# Designing a nanobody against holo-(acyl carrier protein) synthase 2

Target, holo-(acyl carrier protein) synthase 2 from Enterobacteriaceae: MATHFARGILKDGHLLSVRLSSTSHNIARQLPAYRRTRYLASRALLAELLFMLYGISELPEIVTQKEGKPFFKDSHLPDFSIAYAGNIVGVALTTEGQCGLDMELLRVLRNTPQATMMEKLSIYQ

Starting nanobody, numbered sequentially like the target: DVQLQESGGGLVQAGGSLRLSCAASGSLSSFSMVGWWRQAPGKEREFVARILSDGDTLLADSVKGRFTISIDSAENTLALQMNRLKPEDTAVYYCFALREIFYWGQGTQVTVSS

Folding the sequences together gives this model.
């Protein structure tokens, strides 16, 4: 299978990754605190997934656009999508085309001890 | 519905060896990747090793040459052979398996005394 999804918890400091460049850390430092947490957590999760799947030791350069999702500058790398729901961050990674990830915390019924989450992963050819 | 259970942890002196095992409720061959992470007291989680479905292995630099990861297809178990253990290897070791999503075990404690 060439499409994978991973998730983590934003408030948990263990999402930090040694695979982020000094450039990534400098960008994060310039963001407001809530965006900094999301930026670092999503990039750390993506970097670890790339490392475990493809042996890529450092997160490759990502292009951020005014419109549309971020993407790797190197078009030979897998496509990815990042989503957030509450304190959860999700990352999808695919070699089967392009992807989009949506996440939403569902309202739980009374007496349910944990929130349920809905993920929707779309693949484009 | 995927259950992973680690075993083989314990107390060992520095320079010693341990072999961890991870049993899965489903076939290990059904996963894109299986492997190990660890977490030492007061530290962030750390990648240890993984095997891809094509047999490709990857180990963290800190354990290369000392640890070996393998699958026993007959027993449907993932193993981590840990040799020349150091106090720095003291951690809870977690088995994981990746299909569309990650599945995790509960962890097994490894303690290396000097």
């Amino acid at each position: 299978m060439a499409t994978h999804f991973a998730r983590g918890i934003l408030k948990d400091g263990h999402l930090l990754s040694v695979r982020l460049s000094s450039t990534s850390h400098n960008i994060a430092r310039q963001l407001p605190a809530y965006r900094r947490t999301r930026y670092l957590a999503s990039r750390a999760l993506l970097a670890e997934l790339l490392f475990m799947l493809y042996g890529i030791s450092e997160l490759p350069e990502i292009v951020t656009q005014k419109e549309g999702k971020p993407f790797f500058k190197d078009s030979h790398l897998p496509d990815f999508s990042i989503a957030y729901a509450g304190n959860i961050v999700g990352v999808a990674l695919t070699t089967e085309g392009q992807c989009g990830l949506d996440m939403e915390l569902l309202r739980v019924l009374r007496n349910t001890p944990q929130a349920t989450m809905m993920e929707k992963l779309s693949i484009y050819q | 519905d995927v259950q992973l259970q680690e075993s083989g942890g314990g107390l060992v002196q520095a320079g010693g060896s341990l072999r961890l095992s991870c049993a899965a409720s489903g076939s290990l061959s059904s996963f894109s990747m299986v492997g190990w992470w660890r977490q030492a007291p007061g530290k962030e989680r750390e990648f240890v090793a993984r095997i891809l479905s094509d047999g490709d292995t990857l180990l963290a630099d800190s354990v290369k040459g000392r640890f070996t990861i393998s699958i026993d297809s007959a027993e449907n178990t993932l193993a981590l052979q840990m040799n020349r253990l150091k106090p720095e290897d003291t951690a809870v070791y977690y088995c994981f398996a990746l299909r569309e999503i990650f599945y995790w075990g509960q962890g097994t404690q490894v303690t290396v005394s000097s």

All structures and effects on binding described here are computer predictions, not measurements.

## CDR contacts on the target's strand and helix

Problem: The starting design is the reference for comparison. Its S32 (CDR1) packs against and hydrogen-bonds to target H4, while F102 (CDR3) rests on target A6, L49 and M52. What do S32T and F102K do together?

Solution: This variant comes out far behind in the prediction, with no reliable pose. A charged lysine probably suits the nonpolar patch poorly, although the two changes cannot be separated here.

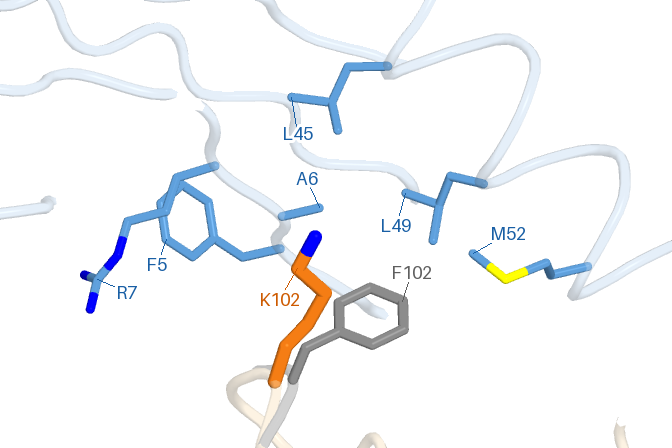
F102K overlaid on the reference pose near target A6, L49 and M52, with the old side chain gray, the new one orange and the target blue. Throughout, dashed lines are the polar contacts of just the one model drawn; the text counts only contacts that most of the models share.

Problem: Binder L58 (CDR2) touches target F51, and L98 (CDR3) touches target H4. How does L58F with L98T fare?

Solution: The pair falls far behind, and its placement is uncertain. One leucine becomes bulkier and the other smaller and more polar, so either could spoil the fit.

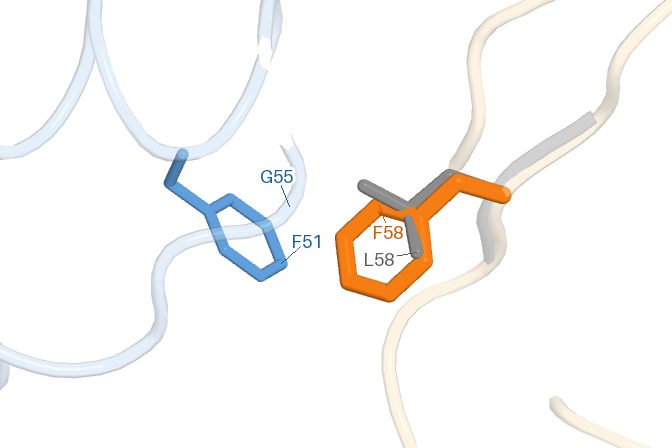
L58F overlaid on the reference pose near target F51 and G55.

Problem: What if only L98, the binder's contact with target H4, changes, through L98F?

Solution: The prediction puts it far behind. F98 lies against target A6 and L49 instead, while binder S32 loses its hydrogen bond to H4 and framework E44 leaves target H14. The ring seems to fit only by shifting the binder.

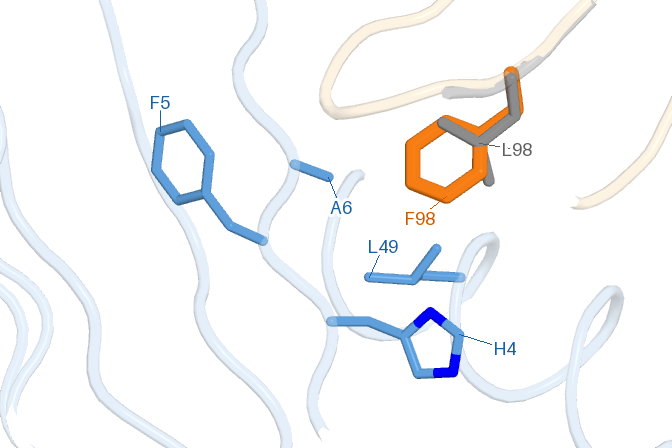
L98F near target H4, F5, A6 and L49, with the old binder overlaid on the new pose.

## Along the target's N-terminal strand

Problem: Binder S32 hydrogen-bonds to target H4, whereas R99 (CDR3) only grazes M1 and H4. What follows from S32T plus R99S?

Solution: The variant comes out ahead in the prediction and becomes the reference. T32 still packs against H4 without the hydrogen bond, and the backbone of S99 now bonds to H4. Removing a long, little-used arginine may let CDR3 settle against the strand, but neither change can claim the gain alone. Threonine's acceptability here points to F102K as the earlier difficulty.

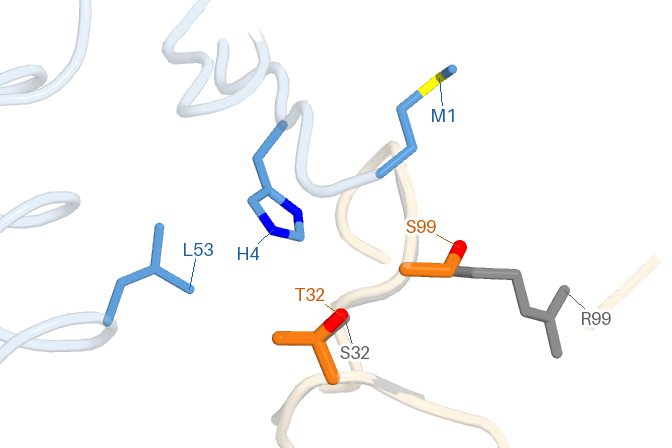
S32T and R99S near target M1, H4 and L53.

Problem: Binder I101 (CDR3) leans on target F5. How does I101K compare?

Solution: It comes out ahead and is carried into the reference. K101 still touches F5, as lysine's hydrocarbon stem allows, while binder F96 loses contact with target M52. These contacts do not explain the gain.

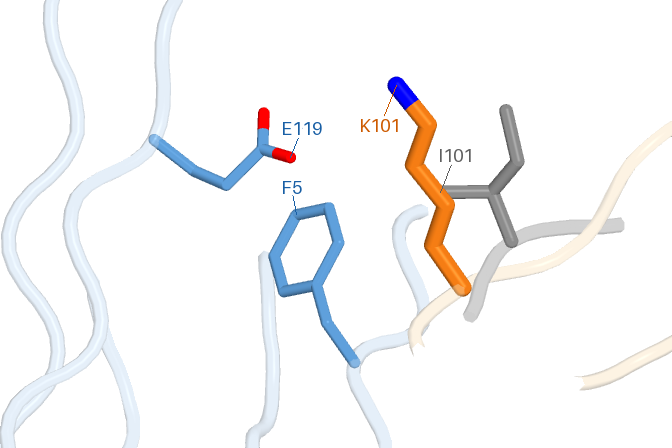
I101K near target F5 and E119.

## Around the target's helix

Problem: Binder M33 (CDR1) lies across M52 and L53 of the target's helix. What is the effect of M33I?

Solution: Isoleucine leaves the design far behind in the prediction, without a dependable pose. It is hydrophobic too, but shorter and branched, so it may lack methionine's reach and flexibility.

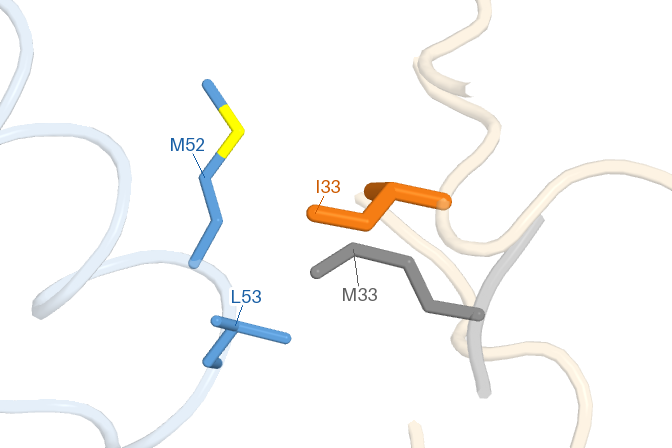
M33I near target M52 and L53.

Problem: Binder F102 covers target A6, L49 and M52. Where does F102W land?

Solution: It lands far behind, and no convincing complex emerges. The larger ring system may crowd the patch. Taken with the lysine variant, this suggests that both size and nonpolar character matter.

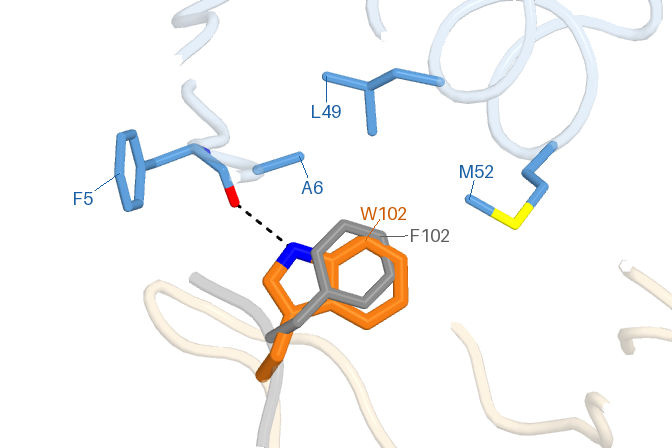
F102W near target F5, A6, L49 and M52.

Problem: What about M33L, at the binder methionine spanning target M52 and L53?

Solution: Leucine also comes out far behind. It keeps M52 but misses L53. Binder F96 regains M52, yet T32, E100 and K101 lose their packing against target H4, M1 and F5, respectively. Both branched replacements fit the idea that this position needs a long, flexible chain.

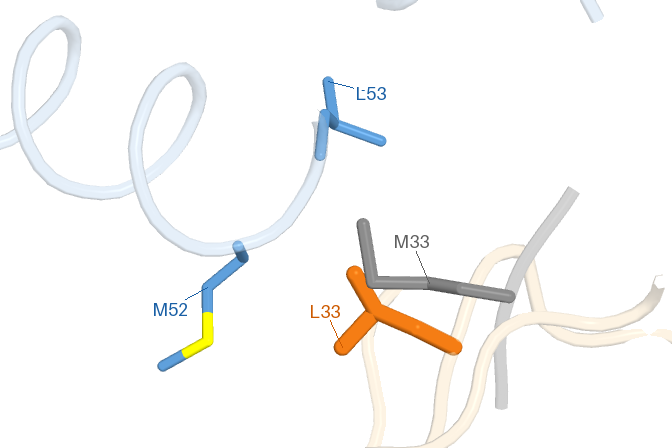
M33L near target M52 and L53.

Problem: Binder R50 (CDR2) hydrogen-bonds to the backbone of target M52. What does R50K do?

Solution: In the prediction it drops far behind, with no well-defined pose. Lysine preserves the charge, so arginine's reach and its flat group of hydrogen-bond donors are probably what count.

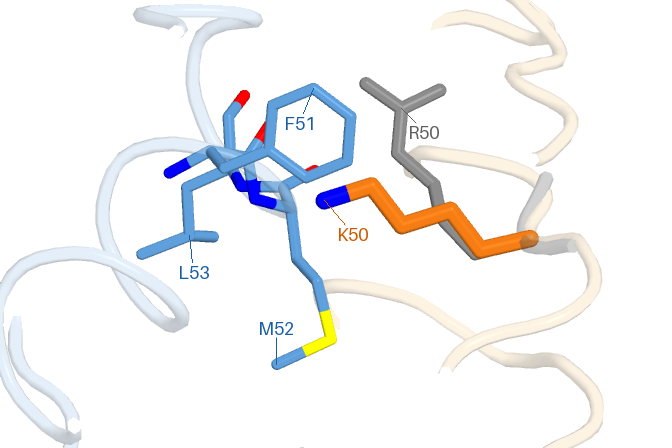
R50K overlaid on the reference pose near target F51, M52 and L53.

Problem: Binder T32 touches target H4, and R50 bonds to the target's M52 backbone. How do T32V and R50I fare together?

Solution: They come out far behind, and the binder cannot be placed reliably. An isoleucine side chain cannot donate a hydrogen bond, which could be explanation enough. Valine's own effect remains unknown.

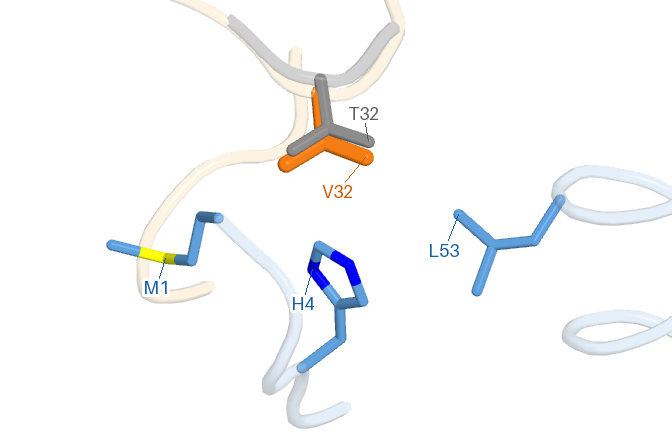
T32V overlaid on the reference pose near target M1, H4 and L53.

Problem: Binder L58 sits against target F51. What happens with L58E?

Solution: The variant trails far behind in the prediction and has no trustworthy pose. Glutamate puts a negative charge against an aromatic ring, probably a poor exchange for leucine's nonpolar packing.

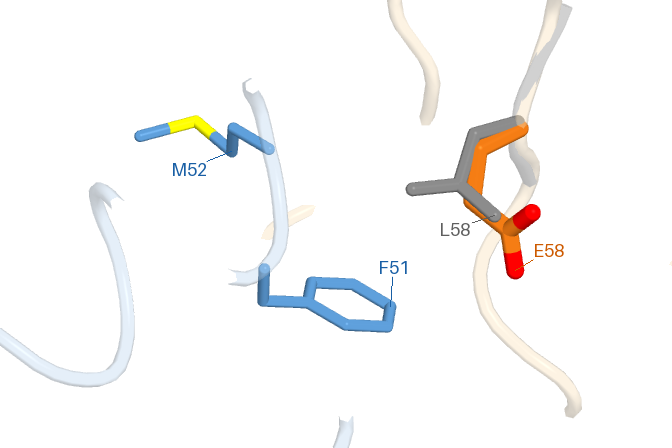
L58E overlaid on the reference pose near target F51 and M52.

Problem: In the current reference, binder L98 touches both H4 and L53 of the target. How does L98K compare?

Solution: It ends up far behind, its pose unresolved. Burying a charge between strand and helix is likely costly. With the phenylalanine and threonine variants, this suggests a space suited to a medium-sized aliphatic side chain.

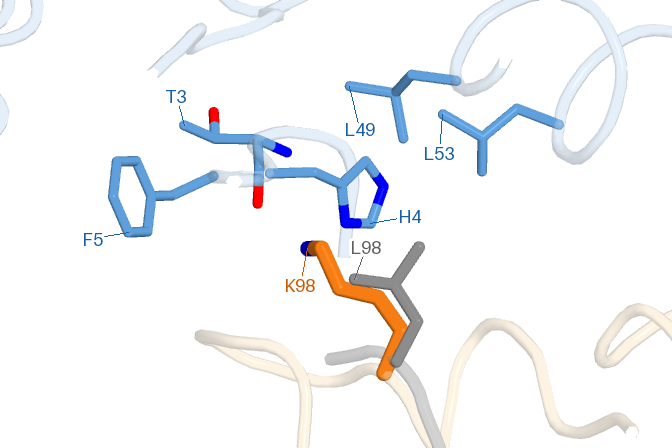
L98K overlaid on the reference pose near target H4, L49 and L53.

## CDR2 and CDR3 at the edges of the site

Problem: Binder L52 (CDR2) only brushes target M52 and L53. What does L52M do?

Solution: It comes out about level in the prediction, so the reference keeps leucine. The methionine makes equally faint contact, and binder E100 loses touch with target M1. Exchanging similar nonpolar side chains seems to matter little here.

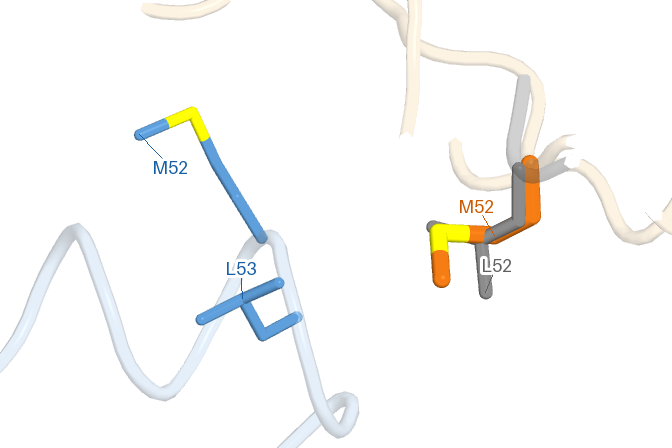
Binder L52M near target M52 and L53.

Problem: What follows from R50E, at the binder arginine that bonds to the backbone of target M52?

Solution: This variant falls far behind, with no credible pose. A charged glutamate cannot donate a hydrogen bond to a backbone carbonyl. Every replacement tried here is consistent with a need for arginine's particular donor geometry.

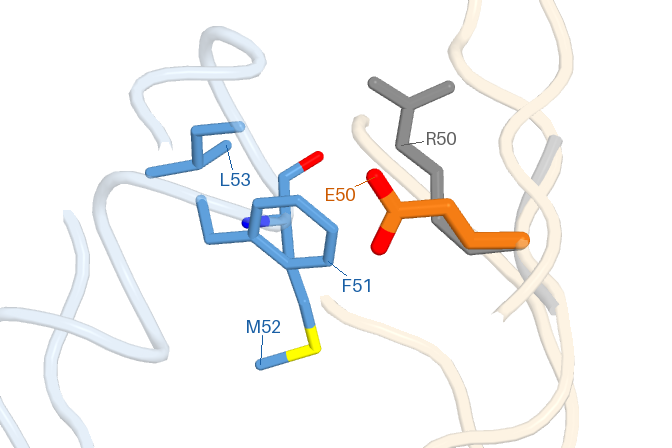
R50E overlaid on the reference pose near target F51, M52 and L53.

Problem: Binder E100 (CDR3) touches target M1 and forms a backbone-to-backbone hydrogen bond with F5. What is the result of E100D?

Solution: The two come out roughly even, and the reference stands. D100 keeps both contacts, and binder F96 regains target M52. The bond to F5 uses no side-chain atoms, which may be why shortening the acid makes little difference.

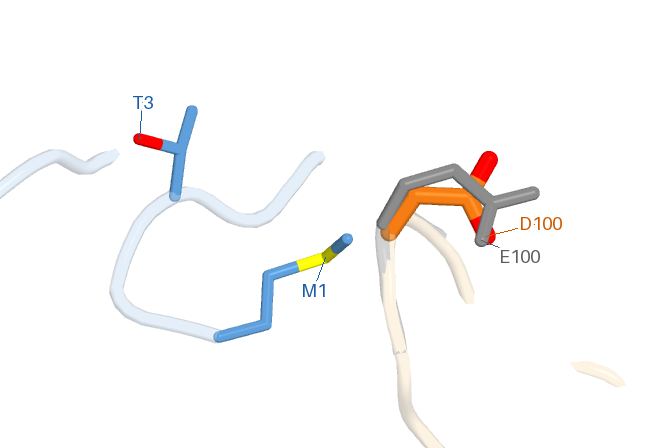
E100D near target M1 and T3.

Problem: Binder E100 again starts with its M1 contact and its backbone bond to target F5. How does E100Y fare?

Solution: Tyrosine comes out ahead in the prediction and joins the reference. Y100 keeps the backbone bond, trades M1 for packing against target F5 and L121, and hydrogen-bonds to target E119. Binder K101 loses its contact with F5. A ring tipped with a hydroxyl probably suits this mixed nonpolar and acidic surface better than either acid does.

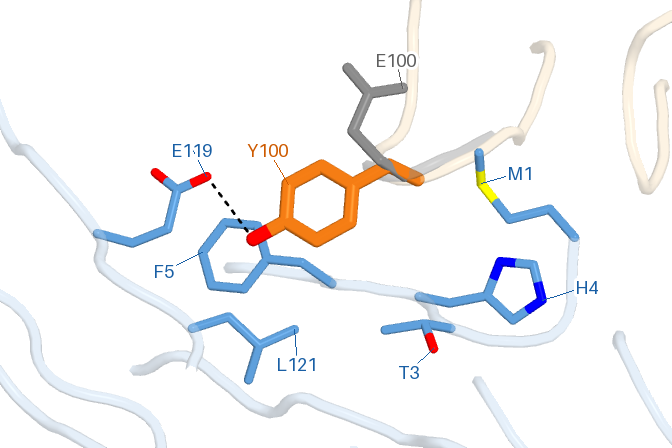
E100Y near target M1, F5, E119 and L121.

Problem: Binder L52 makes only glancing contact with target M52 and L53. What does L52Y do?

Solution: It comes out far behind, and its position on the target is uncertain. The faint contacts offer no clear explanation. Since methionine is tolerated, there may be room for a flexible chain but not a rigid, bulky ring.

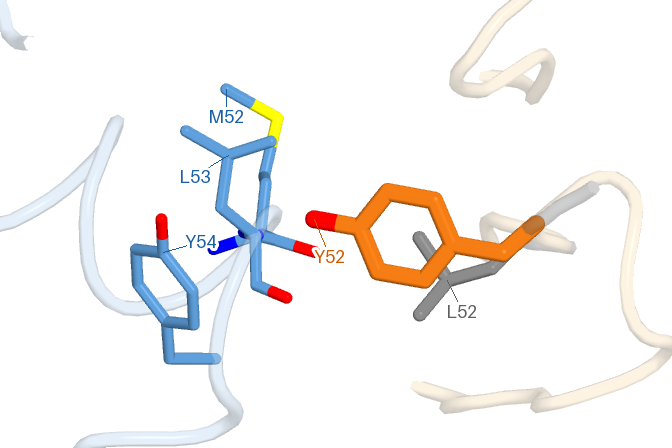
Binder L52Y overlaid on the reference pose near target M52, L53 and Y54.

## What this target wants from a binder

The best design carries S32T, R99S, E100Y and I101K. It comes out far ahead of the start in the prediction, with a confidently modelled interface.

Its sequence: DVQLQESGGGLVQAGGSLRLSCAASGSLSSFTMVGWWRQAPGKEREFVARILSDGDTLLADSVKGRFTISIDSAENTLALQMNRLKPEDTAVYYCFALSYKFYWGQGTQVTVSS

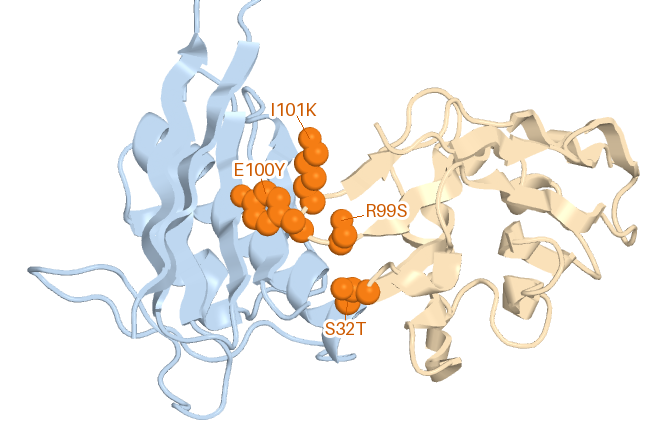
The final complex, with the target pale blue, the binder pale orange and side chains that differ from the start shown as orange spheres.

The predictions favor closely fitted nonpolar side chains over the target's helix, centred on its M52. In the binder, that means flexible methionine at 33, leucine at 58 against target F51, leucine at 98 between target H4 and L53, and phenylalanine at 102 over target A6, L49 and M52. Arginine at 50 supplies a hydrogen bond to the target's M52 backbone. Framework W37 and F47 also cover the helix, and E44 forms a salt bridge with target K11, though none of these is varied.

Along the target's strands, the predictions favor CDR3 backbone bonds to H4 and F5, with binder T32 and S99 accepted as a pair. Tyrosine at 100 reaches target F5, L121 and E119, and lysine is preferred at 101 for reasons the contacts leave open.

They disfavor charges at binder positions 58, 98 and probably 102, larger rings at 52, 98 and 102, branched replacements at 33, and even lysine in place of R50. On the helix, conservative changes can bring large predicted losses, while the predicted gains lie beside the strands.